# Antibody Fv design against a Burkholderia acyl carrier protein

Target, acyl carrier protein from Burkholderia: MTHTIDITETIHNTCRSVLGIPDLQSDEDFFERGVSSLTIVELQIQIEQLVQRQVPTSKLMAAPTVQGWSQVYREAAAS

Starting Fv, with heavy (HC) and light (LC) chains each numbered sequentially: VH: QVQLKQSGPGLVQPGGSLSITCTVSGFSGTFYGDHWVRQSPGKGLEWLGVILRSSHGLYNTPFTSRLSINKDNSKSQVFFKMNSLQSNDTAIYYCARVPNLGKPVIEYWGQGTLVTVSA VL: DIQMTQSPVILSVSPGERVSFSCRASQSIYKNVHWYQQRTNGSPRLLIKYASYLQSGIPSRFSGSGSGTDFTLSINSVESEDIADYYCQQVLMTPVTFGAGTKLELK

All structures and binding changes described here are computational predictions, not experimental observations.

Candidate 1 combined HC His56Tyr in CDR-H2 with LC Leu92Ala in CDR-L3. The modelled interaction got much weaker, and the complex could not be placed reliably. In the starting design, HC His56 lay against target Ile45, while LC Leu92 packed on target Phe31 and hydrogen-bonded through its backbone to target Ser37. Either mutation could have been responsible, and the starting design remained the parent sequence.

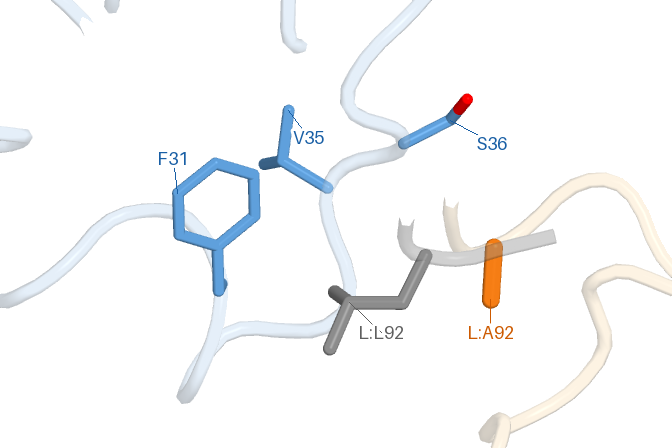
LC Leu92Ala near target Phe31, Val35 and Ser36, with the old side chain in gray, the new one in orange and target residues in blue. These views use one predicted model apiece and draw its polar contacts as dashes; the text goes by what most predictions agree on, which may be fewer bonds.

Candidate 2 carried HC Pro104Asp in CDR-H3, which was expected to enhance affinity. Proline had only rested against target Ser36. Aspartate kept that contact and added hydrogen bonds to target Ser36 and Thr39, at the start of a helix, where hydroxyls and backbone amides generally suit a carboxylate. HC Tyr32 lost its contacts with target Thr39 and Glu42, while HC Phe31 reached target Val18. This became the parent sequence.

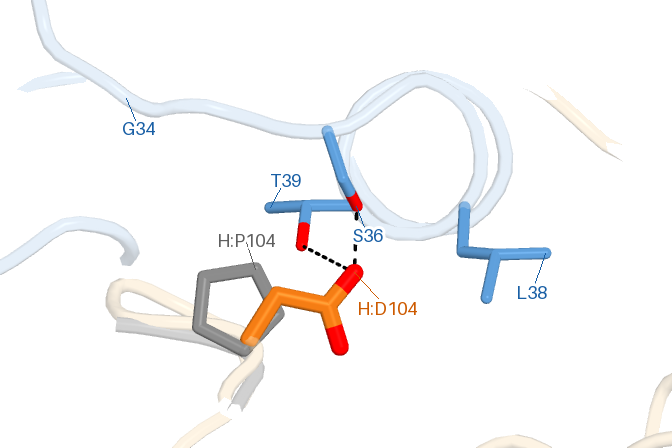
HC Pro104Asp with target Gly34, Ser36, Leu38 and Thr39.

Candidate 3 introduced HC Ser54His, Leu101Tyr and Asp104Met. Predicted affinity fell sharply, and no dependable binding pose emerged. All three parent residues had made hydrogen bonds: HC Ser54 to target Glu42, the HC Leu101 backbone to target Thr39, and HC Asp104 to target Ser36 and Thr39. Methionine cannot replace the carboxylate's bonds, although the added bulk at the other sites may also have mattered.

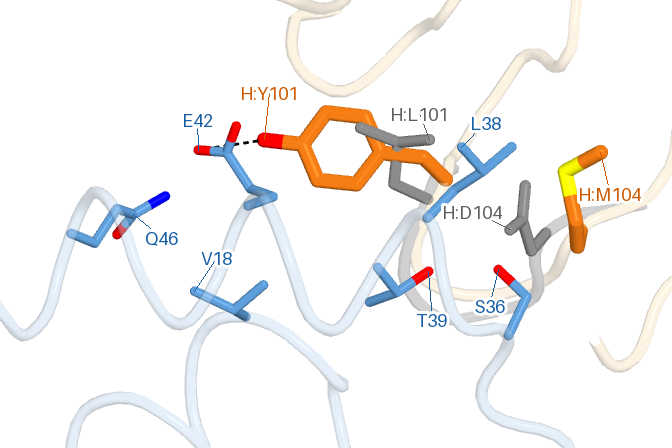
HC Leu101Tyr and Asp104Met with target Val18, Ser36, Leu38, Thr39, Glu42 and Gln46.

Candidate 4 tested LC Leu92Ala alone. The modelled interaction became far weaker, again without a reliable pose. Alanine can make the same backbone hydrogen bonds as leucine, so the likely loss was the hydrophobic side chain covering target Phe31. This mutation may have been enough to explain candidate 1.

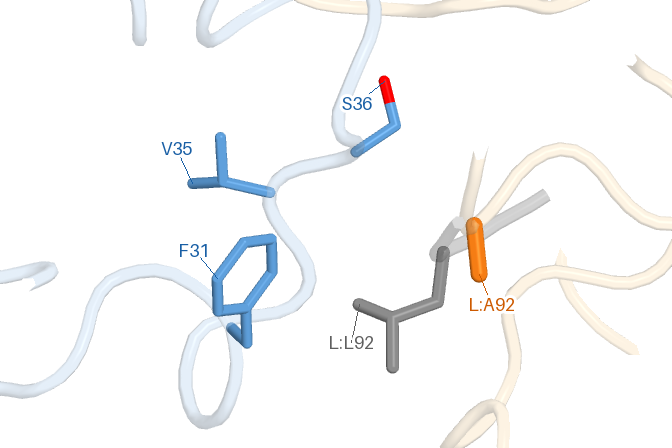
LC Leu92Ala with target Phe31, Val35 and Ser36.

Candidate 5, LC Asn32Ser in CDR-L1, left predicted affinity essentially unchanged. Asparagine had hydrogen-bonded to the backbone of target Phe31, whereas the shorter serine only grazed target Gly34. That bond apparently contributed little. The parent sequence kept its asparagine.

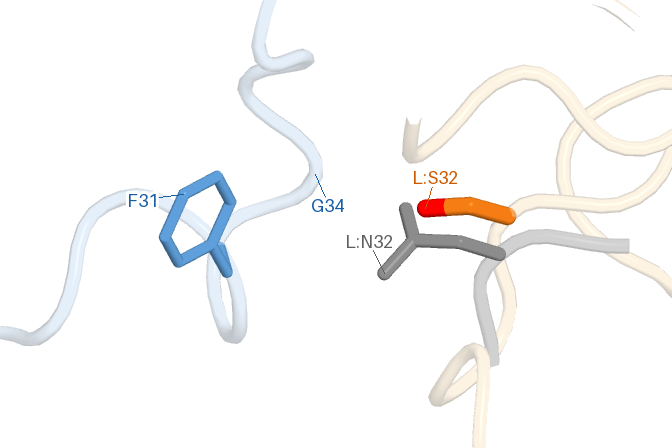
LC Asn32Ser with target Phe31 and Gly34.

Candidate 6 made the CDR-L3 mutation LC Thr94Gly, and the modelled interaction got stronger. Glycine kept the backbone hydrogen bond to target Ser37 but gave up threonine's packing on target Leu38. Framework residue HC Trp47 now met that leucine, while HC Val50 left it and LC Tyr50 lost its bond to target Gly34. Removing a branched side chain may have let target Leu38 settle better between the chains. The mutation was carried forward.

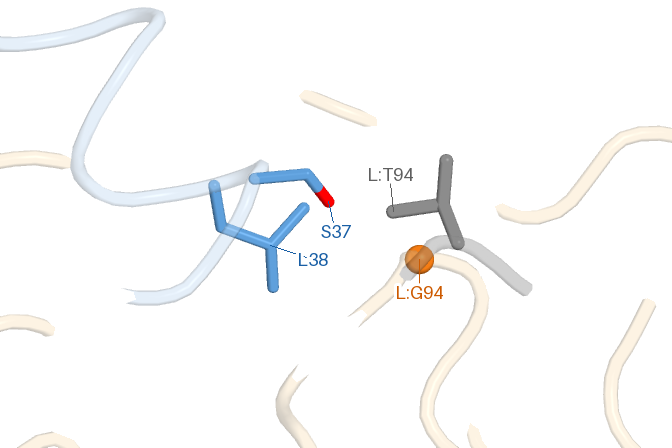
LC Thr94Gly with target Ser37 and Leu38.

Candidate 7 paired HC Leu52Tyr with LC Val91Phe, a combination expected to enhance affinity. HC Leu52 had packed on target Val41 and Glu42; tyrosine stayed on Glu42 and hydrogen-bonded to the target Leu38 backbone. LC Val91 had scarcely reached target Ser36 and Leu38, and phenylalanine packed on both. New hydrogen bonds also joined HC His56 to target Glu42 and the backbone of HC Gly102 to that of target Leu19, although HC Ser54 and Leu101 lost backbone bonds. The rings plausibly filled spare room, but their contributions were not separated. Both entered the parent sequence.

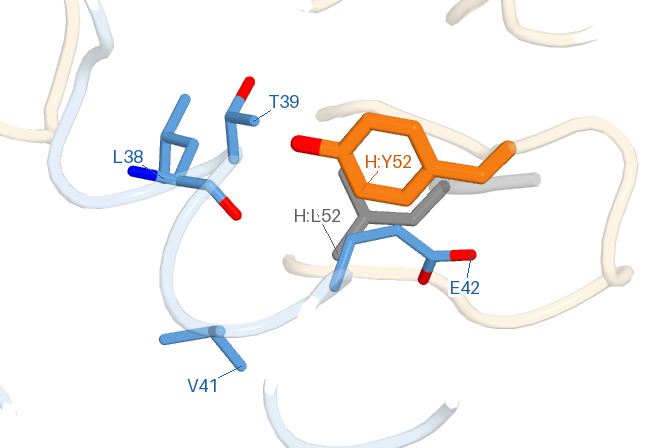
HC Leu52Tyr with target Leu38, Thr39, Val41 and Glu42.

Candidate 8 carried HC His56Tyr on its own, and predicted affinity dropped. Histidine had both packed on target Ile45 and hydrogen-bonded to target Glu42. Tyrosine packed on target Val41 and Ile45 but lost the bond, and nearby HC Leu58 came away from target Leu38 and Val41. The smaller, polar ring seemed better matched to a surface mixing an acid with hydrophobic residues.

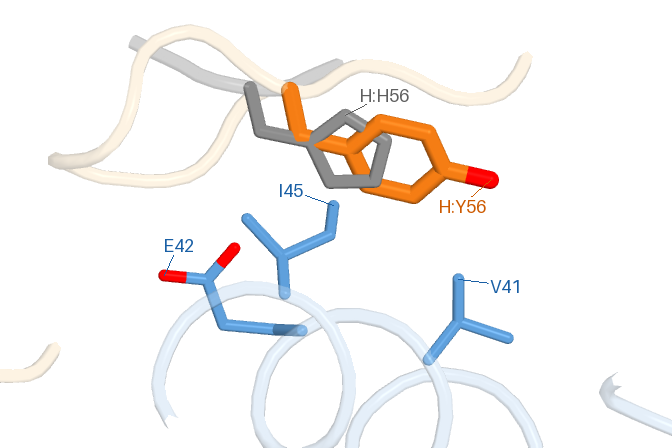
HC His56Tyr with target Val41, Glu42 and Ile45.

Candidate 9 was LC Phe91Ile. The modelled interaction got weaker. Where phenylalanine had packed on target Ser36 and Leu38, isoleucine made only marginal contact with Ser36, much like the original valine. This suggested that the position needed the reach of a ring as well as hydrophobicity.

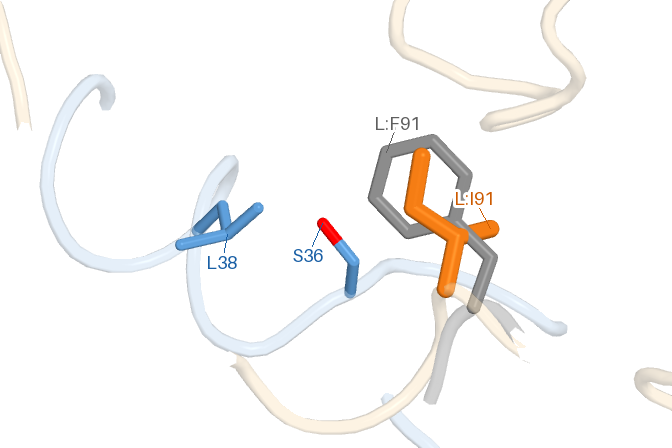
LC Phe91Ile with target Ser36 and Leu38.

Candidate 10 joined HC Phe31Asn in CDR-H1 with LC Leu92Pro and was expected to reduce affinity greatly. Asparagine traded packing on target Ser17 for hydrogen bonds to the backbone of target Ser17 and Val18, and still touched Val18. Proline kept the backbone bond to target Ser37 but no longer covered target Phe31. That loss fitted the result with LC Leu92Ala, though the HC mutation may have shared the blame.

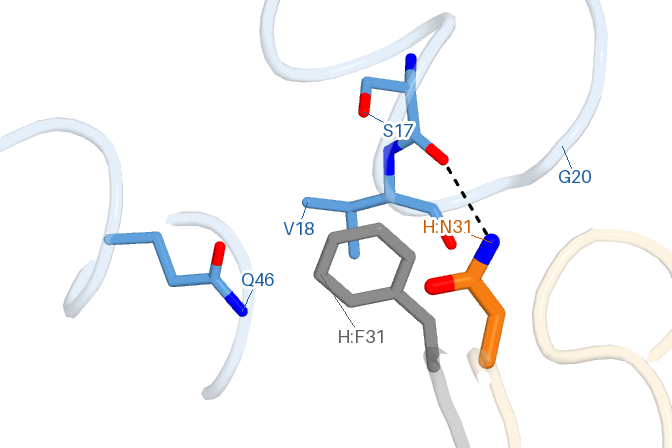
HC Phe31Asn with target Ser17, Val18, Gly20 and Gln46.

Candidate 11 removed a hydroxyl through HC Tyr52Phe, which weakened the modelled interaction. The ring packed on target Leu38 and Glu42 but could no longer hydrogen-bond to the Leu38 backbone. HC Phe31 also left target Ser17 and Val18. HC Tyr32 regained contact with target Thr39, apparently without making up for these losses.

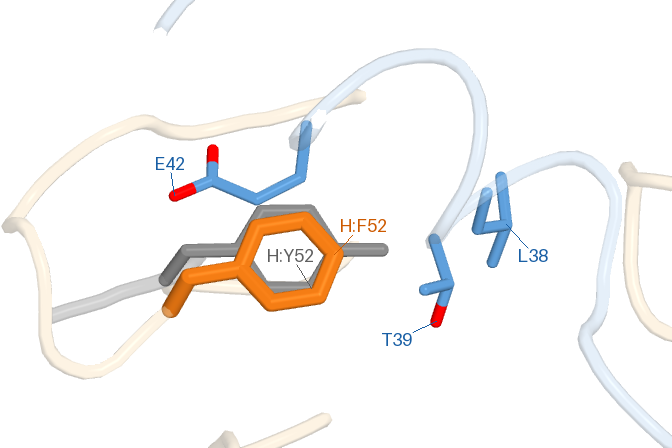
HC Tyr52Phe with target Leu38, Thr39 and Glu42.

Candidate 12 comprised HC Ser54Asn, HC Leu58Phe and LC Phe91Tyr. A large reduction in affinity was predicted. Each new residue kept its predecessor's partners: target Glu42 for HC Asn54, target Leu38 and Val41 for HC Phe58, and target Ser36 and Leu38 for LC Tyr91. HC Tyr52 lost its hydrogen bond, but other contacts were gained, so the contacts did not explain a drop this large. Crowding by three larger side chains was one possibility.

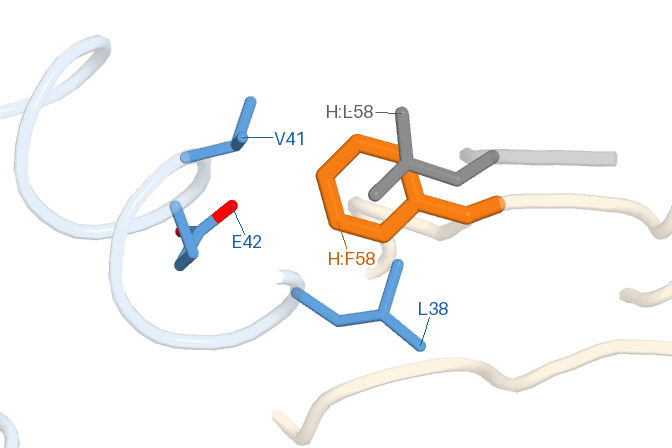
HC Leu58Phe with target Leu38, Val41 and Glu42.

Candidate 13, HC Gly102Thr in CDR-H3, was expected to reduce affinity. Threonine packed on target Leu19 and Ile21, but the backbone-to-backbone hydrogen bond with target Leu19 disappeared. Glycine probably allowed a close approach or a loop shape that a branched residue could not, and extra contacts from HC Phe31 and Tyr52 did not compensate.

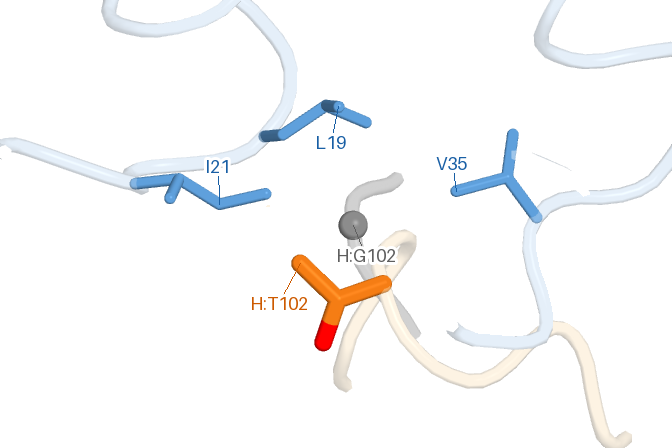
HC Gly102Thr with target Leu19, Ile21 and Val35.

Candidate 14 brought together HC Phe31Trp, LC Phe91Leu and LC Gly94Val. The modelled interaction got far weaker. Tryptophan kept target Val18 and exchanged target Ser17 for Gln46. Leucine only brushed target Ser36 and Leu38, and valine packed on target Leu38 while losing the backbone bond to target Ser37. HC His56 and Asp104 also lost hydrogen bonds. The LC results agreed with earlier preferences for a ring at 91 and glycine at 94, but no single cause was isolated.

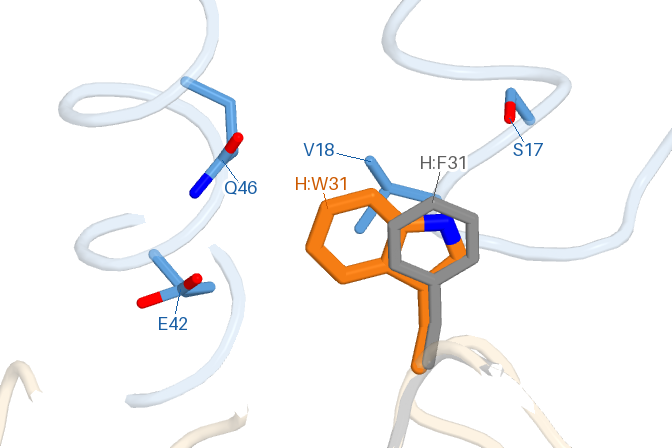
HC Phe31Trp with target Ser17, Val18, Glu42 and Gln46.

Candidate 15 carried LC Asn32Tyr, and predicted affinity declined. In this parent sequence the asparagine made only faint contact with target Phe31 and Gly34. Tyrosine packed on both and on target Val35, and hydrogen-bonded to the target backbone at Phe31 and Val35. However, LC Met93 lost target Phe31 and Ser37, and HC Leu58 lost target Leu38. The large ring may have gained its contacts by nudging the target away from more useful ones.

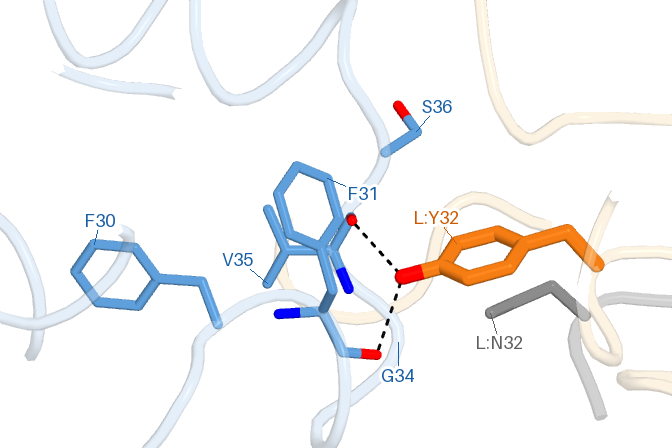
LC Asn32Tyr with target Phe30, Phe31, Gly34, Val35 and Ser36.

Candidate 16 combined HC Tyr52His, HC Leu101His and LC Gly94Arg. The modelled interaction was greatly weakened, and the binding pose became uncertain. HC Tyr52 had engaged target Leu38 and Glu42, HC Leu101 had only skimmed the target, and LC Gly94 had bonded to target Ser37. A long, charged arginine near target Leu38 was a plausible problem, though either histidine could have contributed.

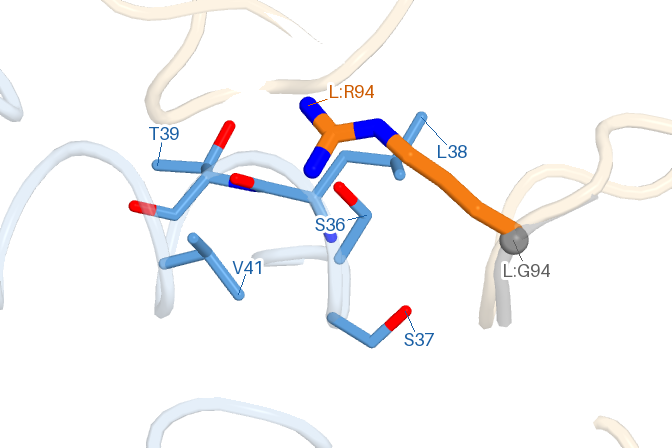
LC Gly94Arg laid onto the parent's pose, with target Ser36, Ser37, Leu38, Thr39 and Val41.

Candidate 17 introduced HC Ser28Thr, HC Tyr52Phe and LC Tyr30Leu, which together were expected to enhance affinity. HC position 28 had no lasting target contact before or after. HC Phe52 again gave up the hydrogen bond and packed on target Leu38 and Glu42. In CDR-L1, tyrosine had rested on target Glu32, whereas leucine packed on target Phe31, a more natural hydrophobic partner. HC Asp104 gained a backbone bond to target Gly34. Since HC Tyr52Phe alone had lowered predicted affinity, the gain presumably came from the other mutations or the combination. LC Tyr30Leu was a plausible source but was never tested alone. All three were kept.

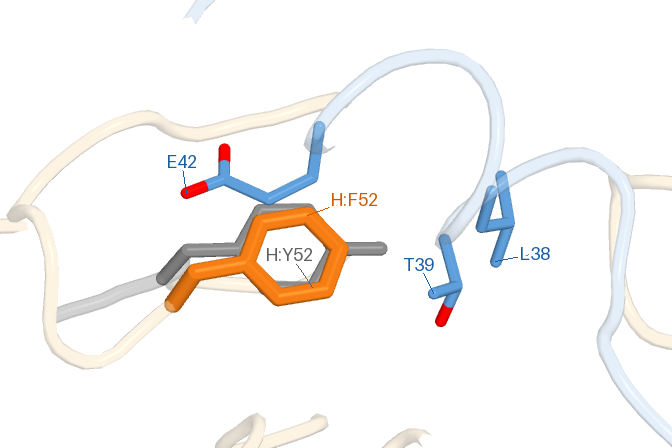
HC Tyr52Phe with target Leu38, Thr39 and Glu42.

Candidate 17 was the best design overall, with a confidently modelled interface and a predicted interaction far stronger than the starting design's. It differed from the start by HC Ser28Thr, Leu52Phe and Pro104Asp, and LC Tyr30Leu, Val91Phe and Thr94Gly.

Final sequence: VH: QVQLKQSGPGLVQPGGSLSITCTVSGFTGTFYGDHWVRQSPGKGLEWLGVIFRSSHGLYNTPFTSRLSINKDNSKSQVFFKMNSLQSNDTAIYYCARVPNLGKDVIEYWGQGTLVTVSA VL: DIQMTQSPVILSVSPGERVSFSCRASQSILKNVHWYQQRTNGSPRLLIKYASYLQSGIPSRFSGSGSGTDFTLSINSVESEDIADYYCQQFLMGPVTFGAGTKLELK

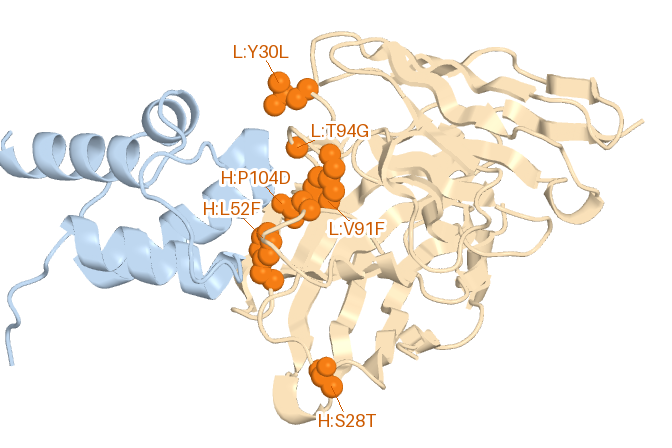
The whole final complex, with the target in pale blue, the binder in pale orange and side chains that differ from the start as orange spheres.

The predictions favored hydrophobic cover for two target residues. Target Phe31 was covered by LC Leu92, flanked by LC Leu30 and Met93. Target Leu38 was surrounded by LC Phe91 and HC Trp47, Leu58 and an aromatic residue at 52, with glycine at LC 94 apparently leaving it room. At HC 52, tyrosine was preferred in the direct comparison, although the best design had phenylalanine.

Around these patches, the predictions favored compact hydrogen-bonding residues: HC Asp104 for target Ser36 and Thr39, and HC Ser54 and His56 for target Glu42. Backbone bonds from LC 92 and 94 to target Ser37, and from HC Gly102 to target Leu19, completed the set. They disfavored shortening LC Leu92, replacing LC Phe91 with an aliphatic residue, adding a branched side chain at LC 94 or HC 102, and placing tyrosine at HC 56 or LC 32, where new contacts came at the cost of existing ones.